# A nanobody against RuvC, mutation by mutation

The surface covered by this nanobody was largely helical, with a short loop running out of one helix. It offered aromatic and aliphatic side chains, polar groups and exposed backbone. It belongs to bacterial RuvC, the endonuclease that resolves Holliday junctions.

The target sequence: MRVLGIDPGTLRTGYGLVEGSRDLVRPLDYGSIATSPRDQLSLRLQKIYDAVRELIAIHRPDWVALETPFLSRNFQSALKLGQSKGVALLAAVHGGIPIAEYTPAQVKSAVTGYGSADKAQIQEMVKRILGLAETPQPADVADALAIALCHIYCHLSREQMGLRP

The starting nanobody: QVQLVESGGGLVQPGGSLRLSCAASGSIANFAGTGWYRQAPGEQRESVASMNLFGYTLYADSVKGRFTISRDNAKNTVALQMNSLKPEDTAVYYCHAQRFSGTSFIEYWGQGTQVTVSS

Modelled complex:
């Protein structure tokens, strides 16, 4: 199963493509979609949309996985995050790829076995699970890979092997 | 409706060892995470050791190199080997497990077992 994880942001959007089976998970591609703070927000969102569409066209993932946003004390940041997530969702829909969403606690728990893991713990576990030589940079990339791993865990391995309740 | 029951707690001298065991009433083979938490008097509950579905482990810095988590799916048990125990390790230790059902998240907790390291 091939999963494209997306960690949305208007200046940087992390992406991670993971292929997983019962016996092995491996990274296929990962990186960051960077935009210029000098561009209007609408052009930054277009760039995010176009890049996600291209990733879908190139890699043909079976799923797109995203994290459910929190309420933020900073309204402007929360609004921009919702906008970047919205264009990633739209790109997945237009690409004909099903979408899964996870809370931050679900992502942390799937990667570390602990729902309150900190950033450094998530990054270390992503590196170990995927056999990476170095922690992926920037942190948004590690988060996107973690989201993809979470989906593989929740959907492929345990529900199919353990029979649905 | 998985139940977790801890055993193996007790009184031990500093530098000693204990092995905690957690028996599950059902299969743990498909669990997303299993682990151990502890709570010392006057402190908040903290994660001590955890293991994800792929068998990768995470330890609190205070126990790295001294504690080892293991899981036996055939016996439906999770264990914590505790070596080189210190008075600071005195706490109630809780077995914890979690599984996904679709995108839902279900947690299970044991009732806890006391570990006392007395000089």
């Amino acid at each position: 199963m091939r999963v494209l994880g997306i960690d949305p942001g208007t200046l940087r959007t992390g992406y991670g493509l993971v292929e997983g089976s019962r016996d092995l998970v491996r990274p296929l591609d990962y990186g960051s979609i960077a935009t210029s703070p000098r561009d209007q927000l609408s052009l930054r969102l277009q760039k995010i949309y176009d890049a996600v569409r291209e990733l879908i066209a190139i890699h043909r993932p079976d799923w797109v996985a995203l994290e459910t946003p929190f309420l933020s004390r900073n309204f402007q940041s929360a609004l921009k995050l919702g906008q970047s997530k919205g264009v990633a969702l739209l790109a997945a829909v237009h690409g004909g790829i099903p979408i899964a969403e996870y809370t931050p606690a679900q992502v942390k728990s799937a990667v570390t076995g602990y729902g309150s893991a900190d950033k450094a713990q998530i990054q270390e576990m992503v590196k170990r699970i995927l056999g990476l030589a170095e922690t992926p940079q920037p942190a948004d990339v590690a988060d996107a890979l973690a989201i993809a791993l979470c989906h593989i865990y929740c959907h492929l391995s345990r529900e199919q092997m353990g029979l649905r309740p | 409706q998985v139940q977790l029951v801890e055993s193996g707690g007790g009184l031990v001298q500093p530098g000693g060892s204990l092995r905690l065991s957690c028996a599950a009433s059902g299969s743990i083979a498909n669990f997303a995470g299993t682990g151990w938490y502890r709570q010392a008097p006057g402190e908040q509950r903290e994660s001590v050791a955890s293991m994800n579905l792929f068998g990768y482990t995470l330890y609190a810095d205070s126990v790295k190199g001294r504690f080892t988590i293991s899981r036996d799916n055939a016996k439906n048990t999770v264990a914590l080997q505790m070596n080189s125990l210190k008075p600071e390790d005195t706490a109630v230790y809780y077995c914890h497990a979690q599984r996904f059902s679709g995108t839902s998240f279900i947690e299970y907790w044991g009732q806890g077992t006391q570990v006392t390291v007395s000089s």

All the structures were computed, and every effect on binding was judged from a model's rating of the interface, not from an experiment. Residues are numbered sequentially along each chain, without an antibody numbering scheme. Each mutant was built on, and compared with, the best design so far, called the template.

## 1. Phe105Trp

We began in CDR3, where the binder's Phe105 lay against target Gln106 and Ser109. With Phe105Trp, the prediction came out level, and the template stayed. The larger ring also reached target Ala110, Tyr153 and Cys154, while binder Phe100 lost touch with Gln106. The neighbours may simply have traded contacts.

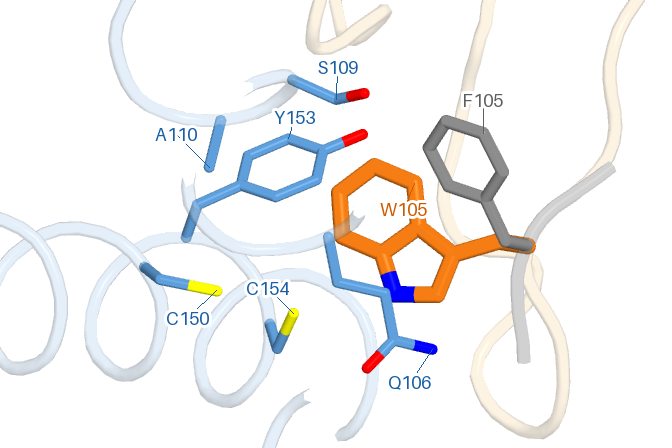
Phe105Trp near target Gln106, Ser109, Tyr153 and Cys154, with the old side chain gray, the new one orange and target residues blue. Here and below, any dashes link polar atoms that lie close in one sampled model; a bond that most other predictions lack is treated as absent in the text.

## 2. Tyr56Glu/Thr57Ile

In CDR2, Tyr56 rested on target Met125, Arg128 and Ile129, and the backbone of Thr57 hydrogen-bonded to Arg128. Tyr56Glu/Thr57Ile was inferior by the score and was dropped. The model could not place it reliably. Exchanging a ring for a charge on a largely greasy patch was a plausible cause, though neither mutation was tested alone.

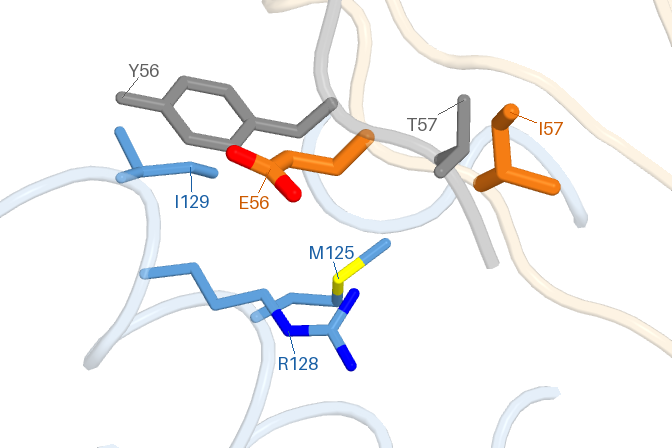
Tyr56Glu/Thr57Ile beside target Met125, Arg128 and Ile129.

## 3. Leu53Met/Phe54Lys

Nearby, binder Leu53 touched target Tyr153, while Phe54 only grazed Val25, Ile129 and Tyr153. Leu53Met/Phe54Lys came out ahead in the prediction and became the template.

Met53 extended from Tyr153 to Leu156 and Ser157, and Lys54 met Tyr153 and hydrogen-bonded to the backbone of target Arg22. In CDR1, Asn30 gained a backbone hydrogen bond to Ser157 as Ala32 lost its hold on Tyr153. Flexible side chains may have suited this helix, but the credit could not be divided.

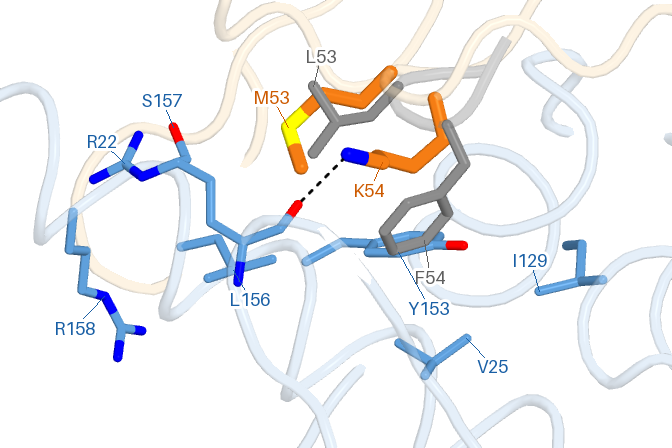
Leu53Met/Phe54Lys with target Arg22, Tyr153, Leu156 and Ser157.

## 4. Ser104His

Ser104, in CDR3, just brushed target Gln106. By the score, Ser104His was about equal to the template, which remained. Histidine made the same glancing contact, so its ring apparently added little.

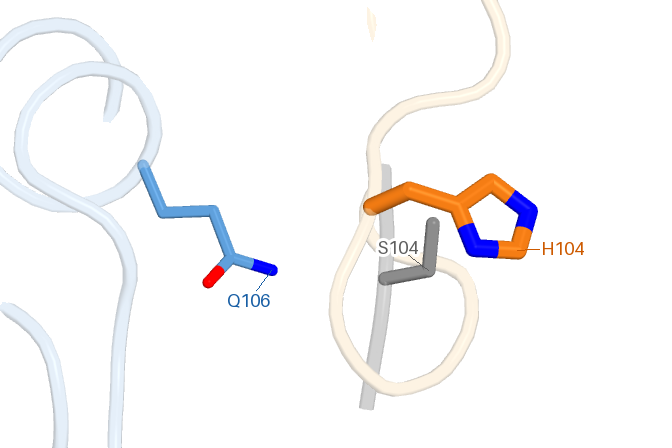
Ser104His next to target Gln106.

## 5. Asn52Gly/Phe105Ile

Asn52 of CDR2 sat against target Val111 and hydrogen-bonded to its backbone, while Phe105 covered Gln106 and Ser109. Asn52Gly/Phe105Ile fell far behind in the prediction and was discarded. No dependable binding arrangement emerged. Glycine has no side chain to make that bond, and isoleucine lacks a flat face, so either loss could have mattered.

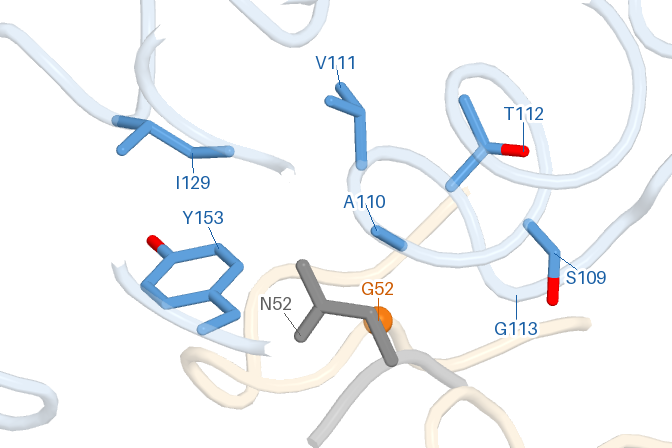
Asn52Gly near target Val111, Thr112 and Gly113.

## 6. Ala32Ile

Back in CDR1, Ala32 now scarcely reached target Ser109, Ala110 and Gly113. Ala32Ile proved superior by the score and was carried forward. Isoleucine nestled against Ala110, Tyr153 and Cys154, and binder Phe100 picked up target Arg158. The branched side chain probably filled a hydrophobic space between helices that alanine had left open.

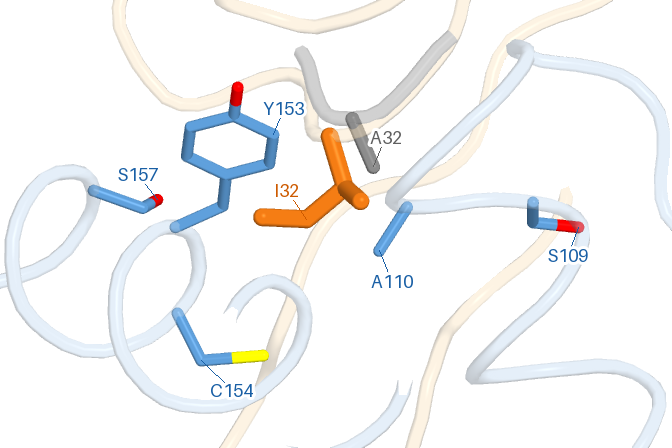
Ala32Ile among target Ala110, Tyr153 and Cys154.

## 7. Ile32His

Ile32His replaced that same binder side chain, seated on target Ala110, Tyr153 and Cys154. It was far inferior by the score, so isoleucine stayed. The complex could not be modelled with confidence. Size alone evidently was not enough: a flat, polar ring probably fitted this nonpolar space poorly.

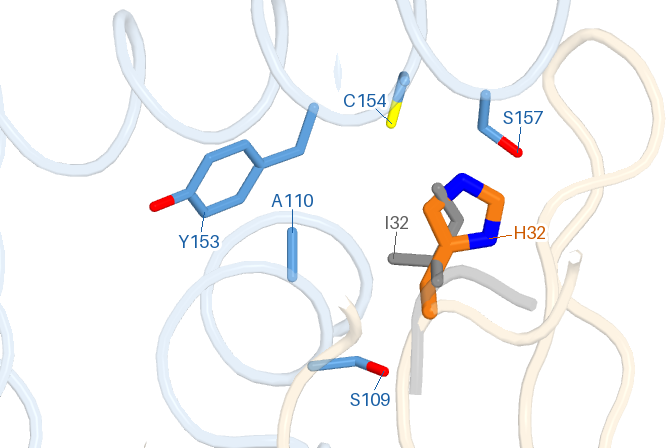
Ile32His with target Ala110, Tyr153 and Cys154.

## 8. Leu58Ile/Gly102Pro

Leu58 of CDR2 touched target Thr112, Tyr114 and Gln121, and the backbone of Gly102 in CDR3 hydrogen-bonded to Arg158. The prediction put Leu58Ile/Gly102Pro far behind, and it was set aside.

Ile58 exchanged Tyr114 for Met125, Pro102 lost the hydrogen bond, and binder Ile32 slipped off Cys154. Proline restricts the backbone and has no amide hydrogen, so it may have distorted the loop, although Ile58 could share the blame.

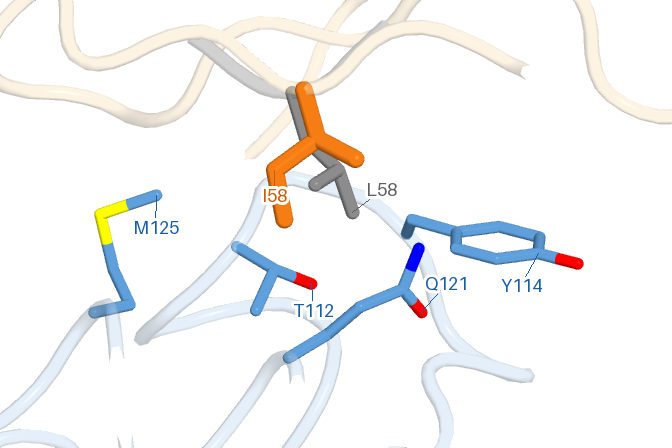
Leu58Ile amid target Thr112, Tyr114, Gln121 and Met125.

## 9. Lys54Met

The binder's Lys54 leaned on target Tyr153 and hydrogen-bonded to the backbone of Arg22. Lys54Met came out far ahead in the prediction, giving a new template. Methionine gave up the bond but lay against both residues. It likely preserved lysine's flexible reach while removing a positive charge beside arginine.

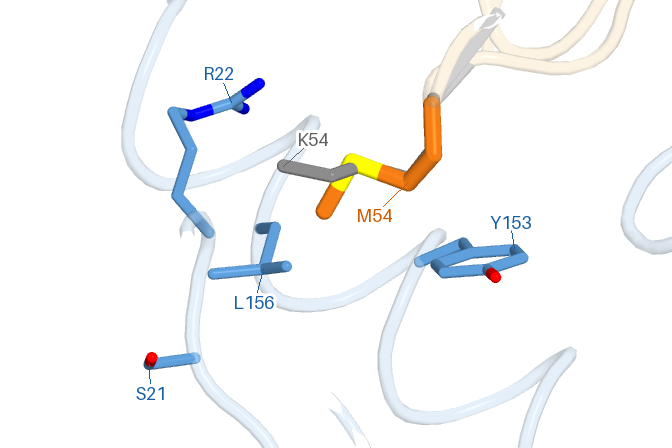
Lys54Met near target Arg22 and Tyr153.

## 10. Tyr56Asn/Leu58Phe

In this template, Tyr56 covered target Met125 and Ile129, and Leu58 still touched Thr112, Tyr114 and Gln121. By the score, Tyr56Asn/Leu58Phe was far inferior, and it went no further. Asn56 kept only Ile129, Phe58 lost Thr112, and binder Asn52 no longer packed against Val111. Together, a smaller polar residue and a bulkier one seem to have loosened CDR2's fit.

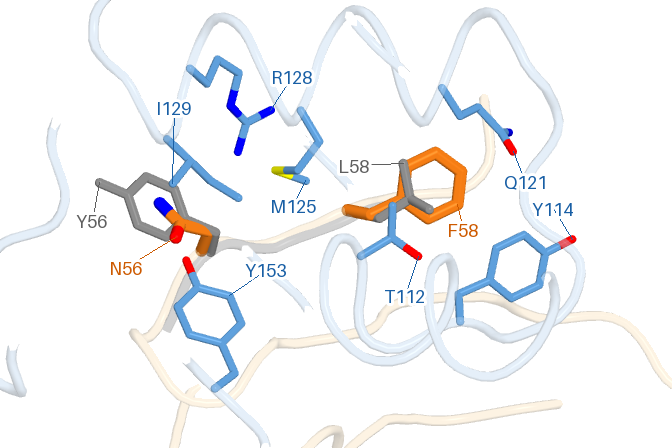
Tyr56Asn/Leu58Phe with target Thr112, Tyr114, Gln121, Met125 and Ile129.

## 11. Ser104Arg

Ser104Arg revisited the CDR3 serine that skimmed target Gln106. This mutant came out behind in the prediction, and serine was retained. Arginine found no lasting partner. Since histidine had been tolerated, charge may have been the problem, but the contacts did not establish that.

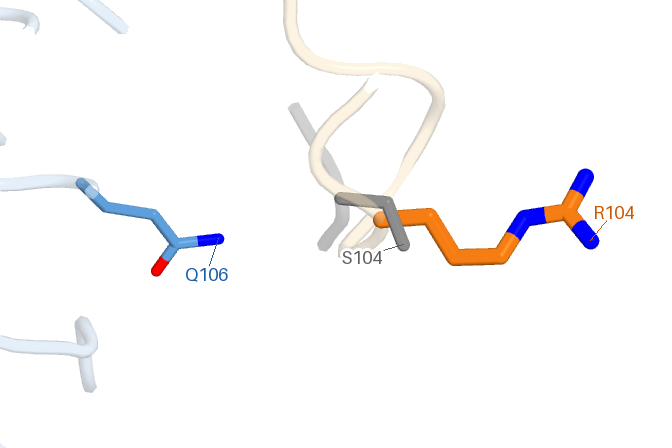
Ser104Arg near target Gln106.

## 12. Ser101Arg

Ser101, also in CDR3, had no consistent contact with the target. Ser101Arg was inferior by the score, leaving the template unchanged. Arginine made no steady contact either, so the interface offered no direct explanation.

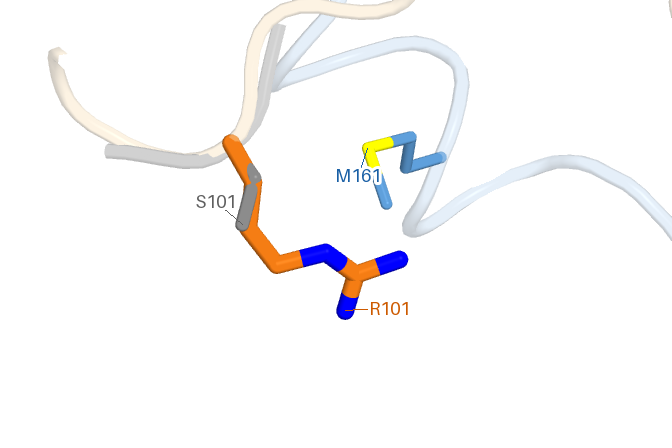
Ser101Arg with target Met161.

## 13. Gly33Ala/Phe100Val

Gly33 of CDR1 hardly met target Gly113, while Phe100 of CDR3 lay against target Tyr102, Cys154 and Arg158. The prediction placed Gly33Ala/Phe100Val ahead, and both mutations entered the template.

Alanine's methyl group settled on Ser109 and Gly113. Val100 kept Cys154 and Arg158 and traded Tyr102 for Ser157, while binder Met54 lost Arg22. Filling one small gap and trimming a bulky ring may have seated the loops better, though the two effects were not separated.

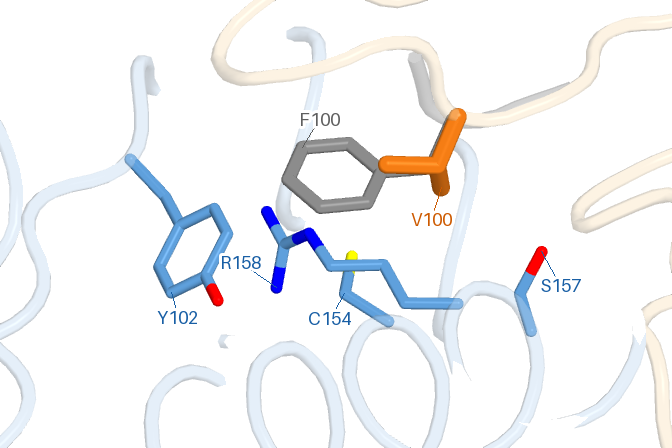
Phe100Val with target Tyr102, Cys154, Ser157 and Arg158.

## 14. Asn30Leu/Met54Trp

The binder's Asn30 touched target Gln160 and Met161 and hydrogen-bonded through its backbone to Ser157, while Met54 rested on Tyr153. Asn30Leu/Met54Trp was inferior by the score and was not kept.

Leu30 preserved asparagine's contacts. Trp54 spread over Arg22, Ile152, Tyr153 and Leu156 and hydrogen-bonded to the Arg22 backbone. Nothing in these contacts accounted for the decline, a reminder that touching more of the target need not improve a design.

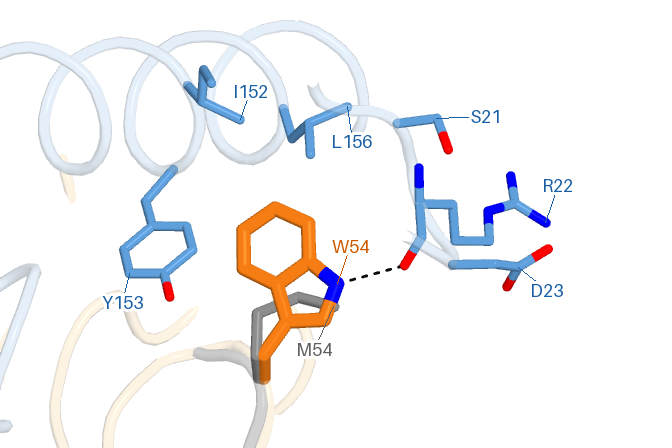
Met54Trp among target Arg22, Ile152, Tyr153 and Leu156.

## 15. Arg99His

Arg99 of CDR3 lay along target Met161. With Arg99His, the prediction was essentially unchanged, and arginine stayed. Histidine only grazed Met161, while binder Met54 regained Arg22. The Met161 contact was probably peripheral.

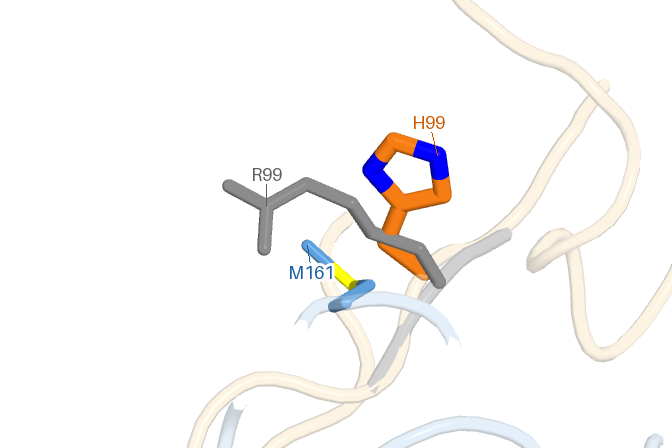
Arg99His beside target Met161.

## What this surface wants

The best design was the template from mutant 13, which differed from the start by Ala32Ile/Gly33Ala/Leu53Met/Phe54Met/Phe100Val. It was far superior to the start by the score, and its interface was predicted with confidence.

Its sequence: QVQLVESGGGLVQPGGSLRLSCAASGSIANFIATGWYRQAPGEQRESVASMNMMGYTLYADSVKGRFTISRDNAKNTVALQMNSLKPEDTAVYYCHAQRVSGTSFIEYWGQGTQVTVSS

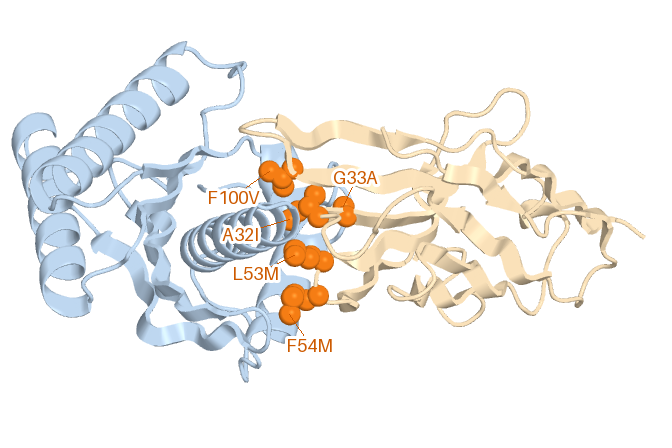
The final complex, with the target pale blue, the binder pale orange and side chains that differ from the start as orange spheres.

The predictions favored well-fitted nonpolar side chains around the target helix bearing Tyr153 and Cys154. The clearest cases, each tested alone, were isoleucine at binder position 32 and an uncharged, flexible methionine at 54. Met53, the small Ala33 and the compact Val100 belonged to favored pairs.

They also favored keeping the rest of CDR2: Asn52, which bonded to the target's Val111 backbone, the ring of Tyr56 over Met125 and Ile129, and Leu58 against Thr112 and Tyr114. In CDR3, they supported Gly102 beside Arg158 and an aromatic residue at 105. The evidence for leaving these residues in place came mostly from double mutants. Framework Tyr37 and Ser47 touched target Tyr114 but were never varied.

What the predictions disfavored was histidine at 32, arginine at 101 or 104 and, within double mutants, glutamate or asparagine at 56 and proline at 102. Tryptophan at 105, or at 54 alongside Leu30, reached more of the target with no predicted benefit.